# Substitutions in a minibinder against an Imm26 family immunity protein

The target was an Imm26 family immunity protein from Alphaproteobacteria, possibly a single domain of it.

Target sequence: MTKHSLPNGTVFLVPLKPDGFARGVIARSSPDGEIRFGYFIGPRIVQTADARHAAPKAEQAILMLRFGDQRLLKGTWPIIGLLPNWNPAEWPMVDHVRRDPLGLLKPLLVRYDDNDPEKIVSFEKLEHDLDLPTEGFAGSGYVENVLSSLLK

Starting binder: MSEEIAAAIRELRAILARAESVNLKLSRARASSADDDGPPGSSPAIRRAQARTRVIVGIIDALERLA

Here is the predicted structure of the unmutated complex.
Amino acid sequence: MTKHSLPNGTVFLVPLKPDGFARGVIARSSPDGEIRFGYFIGPRIVQTADARHAAPKAEQAILMLRFGDQRLLKGTWPIIGLLPNWNPAEWPMVDHVRRDPLGLLKPLLVRYDDNDPEKIVSFEKLEHDLDLPTEGFAGSGYVENVLSSLLK
Amino acid sequence: MSEEIAAAIRELRAILARAESVNLKLSRARASSADDDGPPGSSPAIRRAQARTRVIVGIIDALERLA
């Protein structure tokens, strides 16, 4: 159990390869805080001082996914502040798609509780994929690698 | 919808909830691990657990279409 308190609306940095940062925003948290749903936002930032100039907006997100809090707790993803006037309605807990990585099984639409990113409230079989986040929890370096690629 | 089909769907939803509890435990274990490259849902254990969920969801969907 984590003792670290990181409220929703917390803004943090994700180090990118070969250099620079992207910003992340915690939008939802499990009751124990170990699983977070995050919005990840460009552009690539060269220096950490630049990260504080304009508040991120949900519309700027290039990646949304659920992740564990270990990178935040270790300081690998440094905390840089809180969004002013946090409003969870502006940062929805969006539906996800459970995709078969081998492509053999049809995708599932997964709906979550509005507040708890671990609480699935329904599944729906999809005939076709949708442009929604991939369901599941990201591996430790997956977010950094994907953002490094997306923000070239 | 017959009462028998509705009862079967309720039982399948209970089984689905238990299967998803296993998926959650596996996913949390991965979120705490040193695994640094995998996309969501990529571990073999998680894939196997998710395959069970897909079967259950498919059966529920088929039964609901009989209504």
């Amino acid at each position: 159990m984590t003792k670290h308190s990181l409220p929703n609306g917390t803004v943090f940095l994700v180090p990118l390869k070969p250099d620079g940062f992207a910003r992340g925003v915690i939008a939802r948290s499990s009751p124990d805080g170990e699983i977070r749903f995050g919005y990840f936002i460009g552009p690539r930032i060269v220096q950490t001082a630049d990260a504080r100039h304009a508040a991120p907006k949900a519309e700027q997100a290039i990646l949304m996914l659920r992740f564990g809090d270990q990178r935040l707790l270790k300081g690998t993803w440094p905390i840089i502040g809180l969004l002013p006037n946090w409003n969870p309605a502006e940062w929805p807990m969006v539906d996800h798609v459970r995709r078969d990585p081998l492509g053999l099984l049809k995708p599932l639409l997964v709906r979550y509780d509005d507040n708890d990113p671990e609480k699935i409230v329904s599944f729906e079989k999809l005939e076709h994929d949708l442009d929604l986040p991939t369901e599941g929890f990201a591996g430790s370096g997956y977010v950094e690698n994907v953002l490094s690629s997306l923000l070239k | 919808m017959s009462e028998e089909i509705a009862a079967a769907i309720r039982e399948l939803r209970a089984i689905l909830a238990r299967a998803e509890s296993v998926n959650l435990k596996l996913s949390r274990a991965r979120a705490s691990s040193a695994d640094d490259d995998g996309p969501p849902g990529s571990s073999p254990a998680i894939r196997r657990a998710q395959a069970r969920t897909r079967v259950i969801v498919g059966i529920i969907d088929a039964l609901e279409r009989l209504a």

All structures and effects on binding were computed, and none was measured by experiment.

## Glutamine in place of both Glu20 and Arg54

This variant's predicted binding underperformed the starting design, which remained the running best. In the binder's first helix, Glu20 had formed a salt bridge with target Arg98, which neutral Gln20 could not keep. In the second helix, Gln54 still hydrogen-bonded to the backbone of target Lys106 but no longer to that of Arg98. Weaker anchoring around Arg98 may explain the decline.

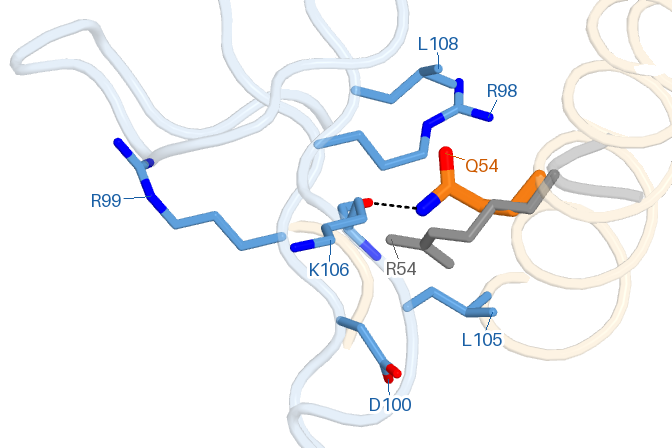
Glutamine in place of Arg54 near target Arg98, Leu105 and Lys106, with the old side chain gray, the new one orange and target residues blue. Only one of the repeated predictions is pictured each time, with dashes for its possible hydrogen bonds; only those that persist from model to model count as bonds in the text.

## Threonine in place of Arg28, isoleucine in place of Gly38

For predicted binding, these substitutions were harmful. Arg28, in the first helix, had formed salt bridges with target Asp32, Glu34 and Glu118. Short, uncharged Thr28 hydrogen-bonded to target Glu135 instead, and the binder shifted. Ile38, in the binder's loop, kept its backbone hydrogen bond to target Gly139, so the lost charge pairing seemed the likelier cause.

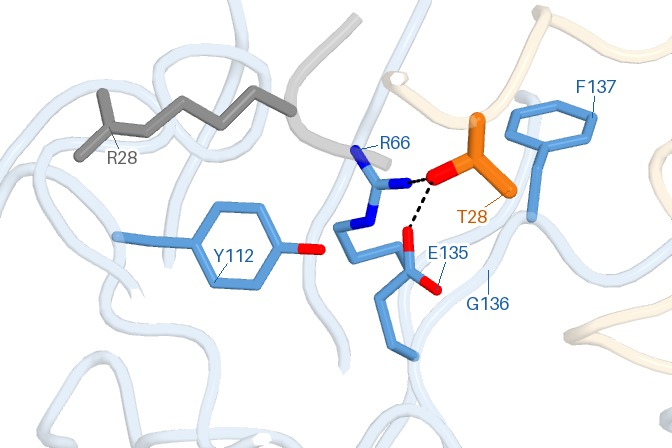
Threonine in place of Arg28 near target Glu135 and Gly136, with the old binder laid onto the new pose.

## Tryptophan in place of Ser27, glutamine in place of Asp35

With these substitutions introduced, predicted affinity fell. Trp27, in the first helix, extended serine's contact with target Phe137 to Glu135 and Gly136, while loop position 35 had no steady partner either way. The bulky ring may have cost more than it gained, since binder Glu20 now lay near like-charged target Glu135 and binder Thr53 left target Phe123.

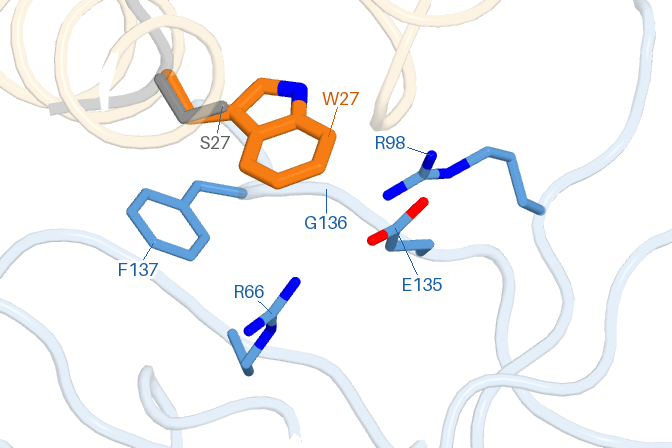
Tryptophan in place of Ser27, beside target Glu135, Gly136 and Phe137.

## Glycine in place of Asp37, arginine in place of Gln50

This variant showed improved predicted binding and became the running best. In the second helix, Arg50 turned glutamine's hydrogen bond with target Glu135 into a salt bridge, despite lying against positively charged target Arg98. Gly37 only grazed the target, but its flexibility may have helped neighboring Asp36 gain a salt bridge to target Arg71. Either substitution could have offset the loss of binder Arg28's bridges to target Asp32 and Glu118.

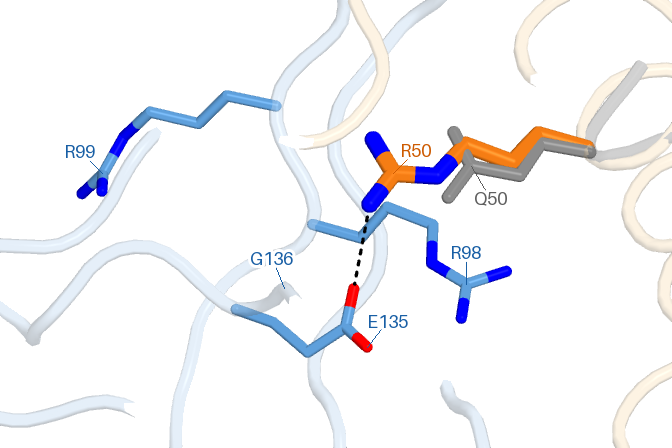
Arginine in place of Gln50, with target Arg98 and Glu135.

## Aspartate in place of Glu20, glutamate in place of Ser32

It seemed that these first-helix substitutions left predicted affinity much lower. The shorter Asp20 still paired with target Arg98, but traded contact with Phe123 for Ile120 and approached Glu135. Ser32 had only brushed target Gln70, whereas Glu32 sat near target Asp69. Both new carboxylates thus faced negative charges, suggesting repulsion.

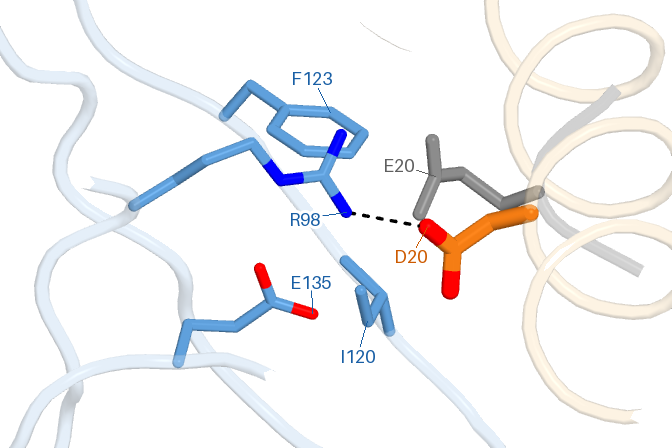
Aspartate in place of Glu20, with target Arg98, Ile120, Phe123 and Glu135.

## Serine in place of Glu20, methionine in place of Arg50

Against this variant, the running best was predicted to be by far the better binder. Ser20 offered target Arg98 only a hydrogen bond. Met50 lay against target Arg98, Asp100 and Leu105 but could not pair with Glu135. The binder shifted, and the new packing apparently did not make up for the missing salt bridges.

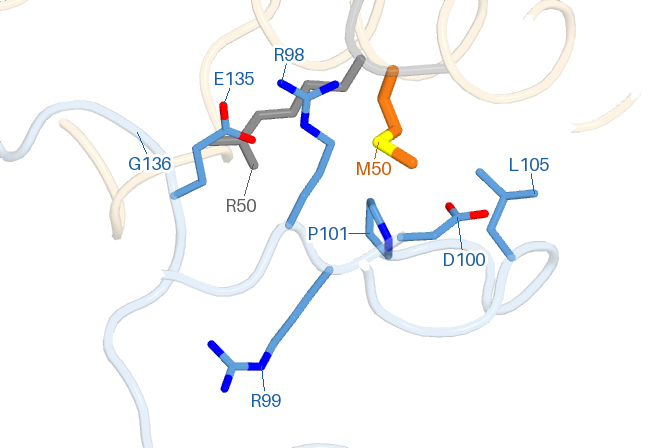
Methionine in place of Arg50, with target Arg98, Asp100, Leu105 and Glu135.

## Leucine in place of Gly41, isoleucine in place of Asp61

This variant's modelled binding underperformed the running best. Late in the second helix, Asp61 had formed a salt bridge with target Lys125, against which Ile61 could merely rest. Leu41, like the glycine before it, hardly reached the target from the loop, so it probably offered little compensation.

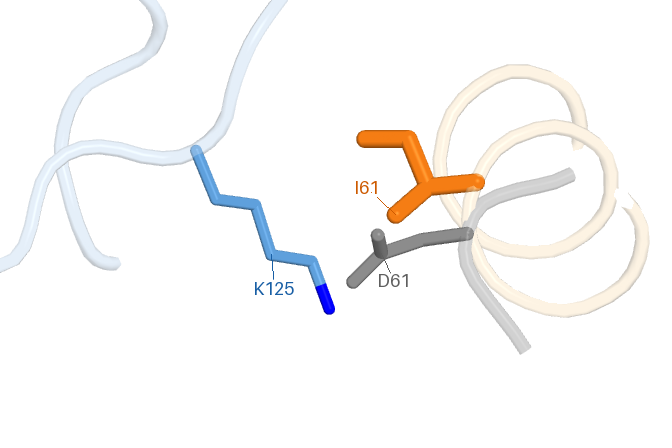
Isoleucine in place of Asp61, beside target Lys125.

## Lysine in place of Pro40, histidine in place of Arg47

For predicted binding, this pair was very harmful. The loop's Pro40 had nestled against target Gly136 and Tyr142, whereas Lys40 only skimmed Glu135. In the second helix, His47 lost arginine's contact with target Leu102. Binder Asp36 also lost its bridge to target Arg71, suggesting that proline's rigid ring had helped position the loop.

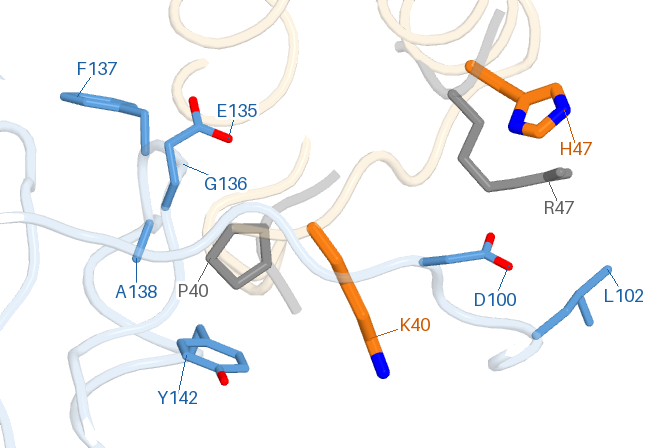
Lysine in place of Pro40 and histidine in place of Arg47, with target Leu102, Gly136 and Tyr142.

## Alanine in place of Pro40, proline in place of Arg47

With these substitutions introduced, predicted affinity fell sharply, and the binder could not be placed reliably. Alanine removed the ring that had met target Gly136 and Tyr142. Proline, which lacks a backbone NH, may have disturbed the second helix where Arg47 had reached target Leu102.

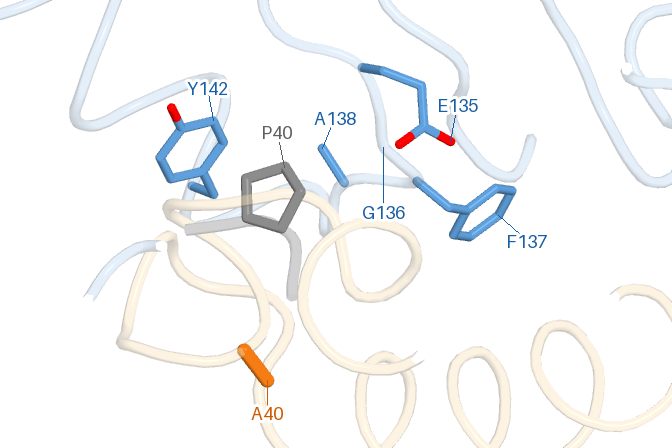
Alanine in place of Pro40 near target Gly136 and Tyr142, with the variant laid onto the earlier design's pose.

## Threonine in place of Ser27, isoleucine in place of Ser32

This variant showed reduced predicted binding. Thr27 kept the contact with target Phe137, and Ile32 met target Gln70 more fully than serine had. However, binder Asp36 lost its salt bridge to target Arg71 and a hydrogen bond to Gly141. The branched side chains may have nudged the first helix and adjoining loop.

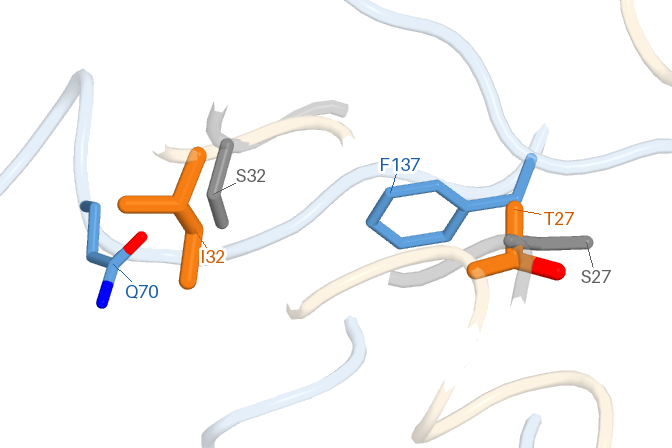
Threonine in place of Ser27 and isoleucine in place of Ser32, with target Phe137 and Gln70.

## Alanine in place of Arg28, leucine in place of Arg50

These substitutions appeared to leave predicted affinity far lower, with no trustworthy binding arrangement. Arg28 had paired with target Glu34 while lying along Ile35 and Phe137, and Arg50 had paired with target Glu135. Nonpolar replacements could supply neither salt bridge, a plausible reason for the drop.

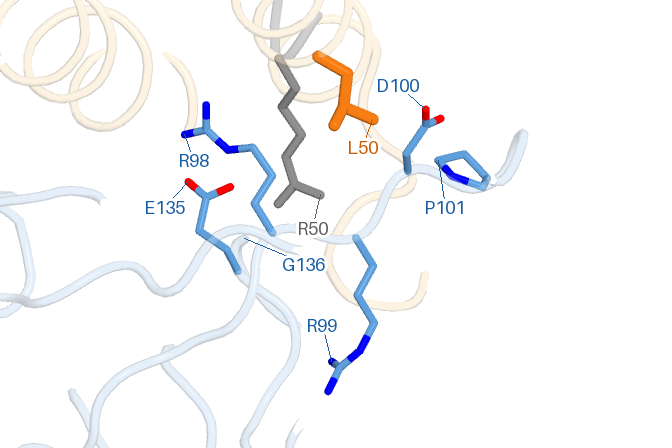
Leucine in place of Arg50, with target Arg98 and Glu135.

## Phenylalanine in place of Arg28, tryptophan in place of Thr53

The running best was predicted to bind far better than this variant, whose position on the target was uncertain. Phenylalanine had no charge to offer target Glu34. In the second helix, tryptophan may have been too large for the space where Thr53 had met target Phe123.

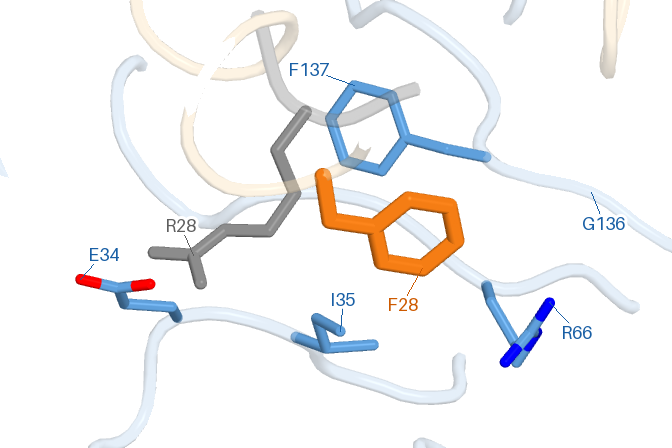
Phenylalanine in place of Arg28, with target Glu34, Ile35 and Phe137.

## Alanine in place of both Gly37 and Val57

This variant's computed binding underperformed the running best. Ala37 remained at the fringe of target Tyr142 and Asn145. In the second helix, Ala57 still touched target Phe123, but binder Thr53 no longer did. Thinner cover of that ring or a stiffer loop could have been responsible.

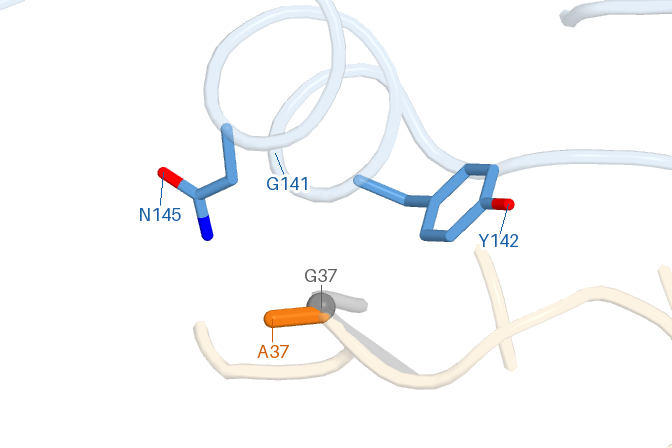
Alanine in place of Gly37, near target Gly141, Tyr142 and Asn145.

## Isoleucine in place of Arg54, threonine in place of Asp61

For predicted binding, these second-helix substitutions were harmful. Ile54 kept arginine's contacts with target Leu105 and Leu108 but gave up its hydrogen bond to the Lys106 backbone. Thr61 scarcely reached target Lys125, losing the salt bridge. These losses may have outweighed the bridges that binder Arg28 regained with target Asp32 and Glu118.

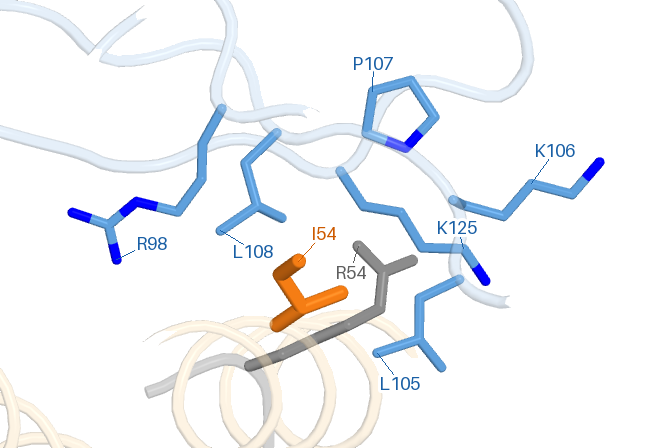
Isoleucine in place of Arg54, with target Leu105, Lys106 and Leu108.

## Tyrosine in place of Leu24, glutamine in place of Arg28

With these first-helix substitutions introduced, predicted affinity fell steeply, and no dependable model of the complex emerged. Leu24 had fitted against target Ile35, Glu118 and Phe137, where a larger, polar tyrosine may have been awkward. Glutamine also removed the charge that had paired with target Glu34.

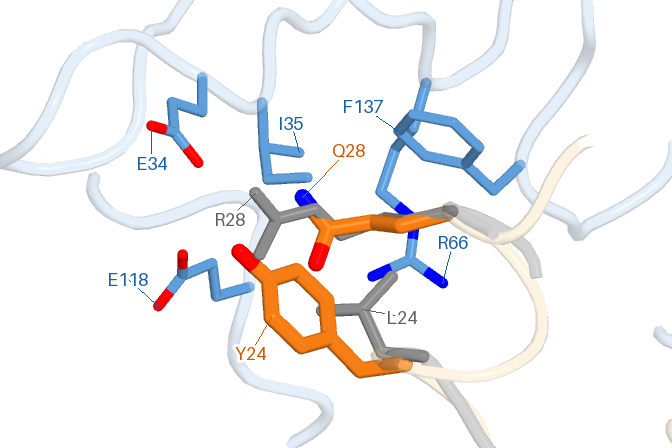
Tyrosine in place of Leu24 and glutamine in place of Arg28 near target Glu34, Ile35 and Phe137, laid onto the earlier design's pose.

## Arginine in place of Glu20, threonine in place of Asp36

This variant showed greatly reduced predicted binding and could not be positioned with confidence. Glu20 had paired with target Arg98, which arginine would be expected to repel. Asp36 had tied the loop to target Arg71 and the backbone of Gly141 and Tyr142, and threonine lacked the charge for that salt bridge.

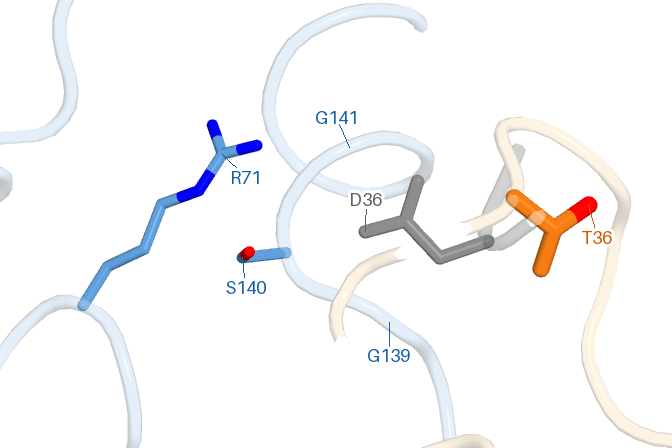
Threonine in place of Asp36, with target Arg71 and Gly141.

## Glutamine in place of Gly38, isoleucine in place of Arg54

It seemed that these substitutions left predicted affinity higher, and the variant became the running best. Gln38, like glycine, only brushed target Tyr142. Hydrophobic Ile54 lay against target Leu105 and Leu108, again without the bond to Lys106, and binder Arg50 gained a hydrogen bond to the backbone of target Arg99. Ile54 had fared worse alongside Thr61, so its partner mattered: Thr61 may have hurt, Gln38 may have helped, or both.

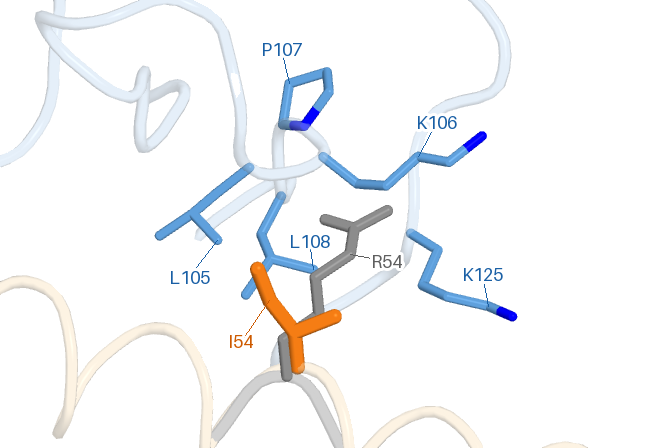
Isoleucine in place of Arg54, beside target Leu105 and Leu108.

## Leucine in place of Ala51, serine in place of Thr53

The running best was predicted to remain the better binder. In the second helix, Leu51 made less contact with target Leu105 than the smaller alanine had. Ser53, lacking threonine's methyl group, left target Phe123, and binder Arg50 lost its bond to target Arg99. The helix probably sat less snugly.

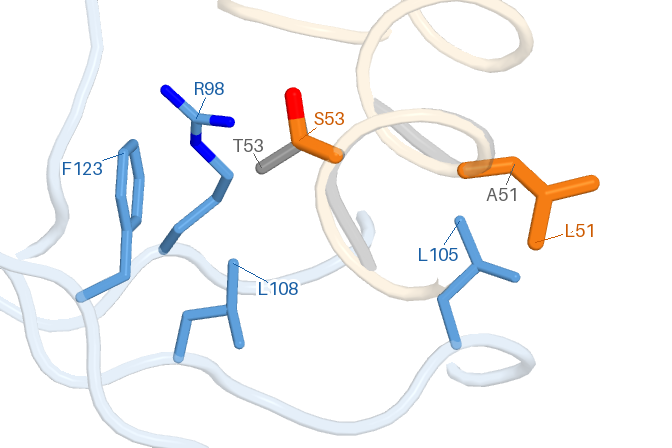
Leucine in place of Ala51 and serine in place of Thr53, with target Leu105 and Phe123.

## Alanine in place of Ser42, glutamate in place of Arg50

This variant's predicted binding fell far short of the running best. In the loop, Ala42 lost only a marginal contact with target Pro101. Glu50 lost the bond to target Arg99 and set a negative charge beside Glu135, where a salt bridge had been. That reversal was the likelier cause.

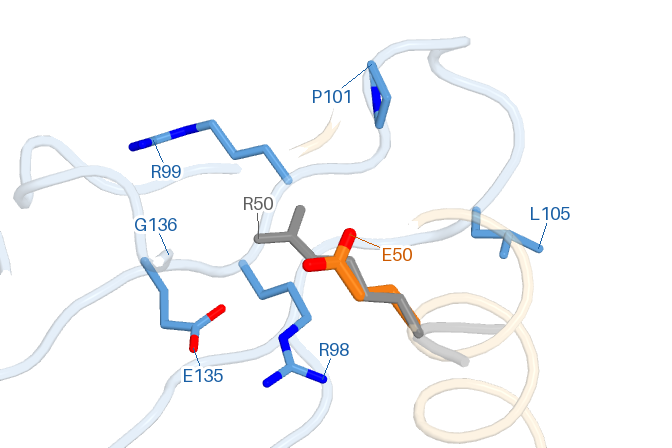
Glutamate in place of Arg50, with target Arg98, Arg99 and Glu135.

## What the predictions favored for this target

The best design overall carried Gly37, Gln38, Arg50 and Ile54, and was predicted to bind far better than the starting design, with a confidently modelled interface.

Final binder: MSEEIAAAIRELRAILARAESVNLKLSRARASSADDGQPPGSSPAIRRARARTIVIVGIIDALERLA

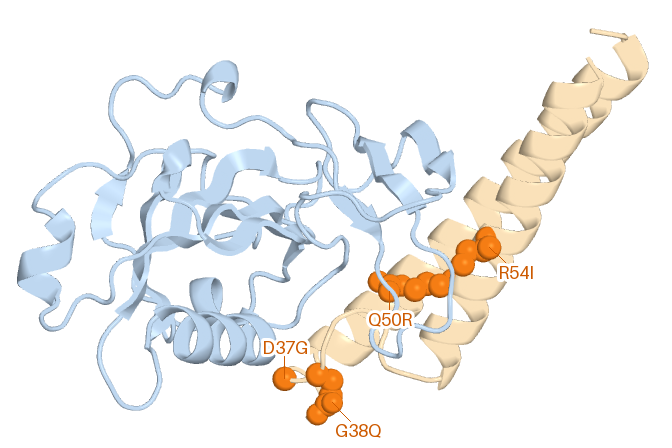
The final complex, with the target pale blue, the binder pale orange and the side chains that differ from the start as orange spheres.

Substitutions always came in pairs, so each position's preference remained an inference. The predictions favored complementary charges: binder Arg28 and Arg50 facing target Glu34 and Glu135, and binder Glu20 and Asp36 facing target Arg98 and Arg71. Keeping binder Asp61 was also favored, although its bridge to target Lys125 was not evident in the final model.

They also favored compact packing. Binder Leu16, Thr53 and Val57 covered target Phe123, while Ala51 and Ile54 met target Leu105, with Ile54 reaching Leu108 too. Binder Leu24 lay against target Ile35, and small Ser27 and Ala31 against Phe137. The loop appeared to suit flexible Gly37 and rigid Pro40, the latter resting on target Tyr142.

The predictions argued against removing or reversing the paired charges, placing acidic side chains near target Asp69 or Glu135, replacing binder Pro40, and adding bulk at binder positions 24, 27, 51 or 53.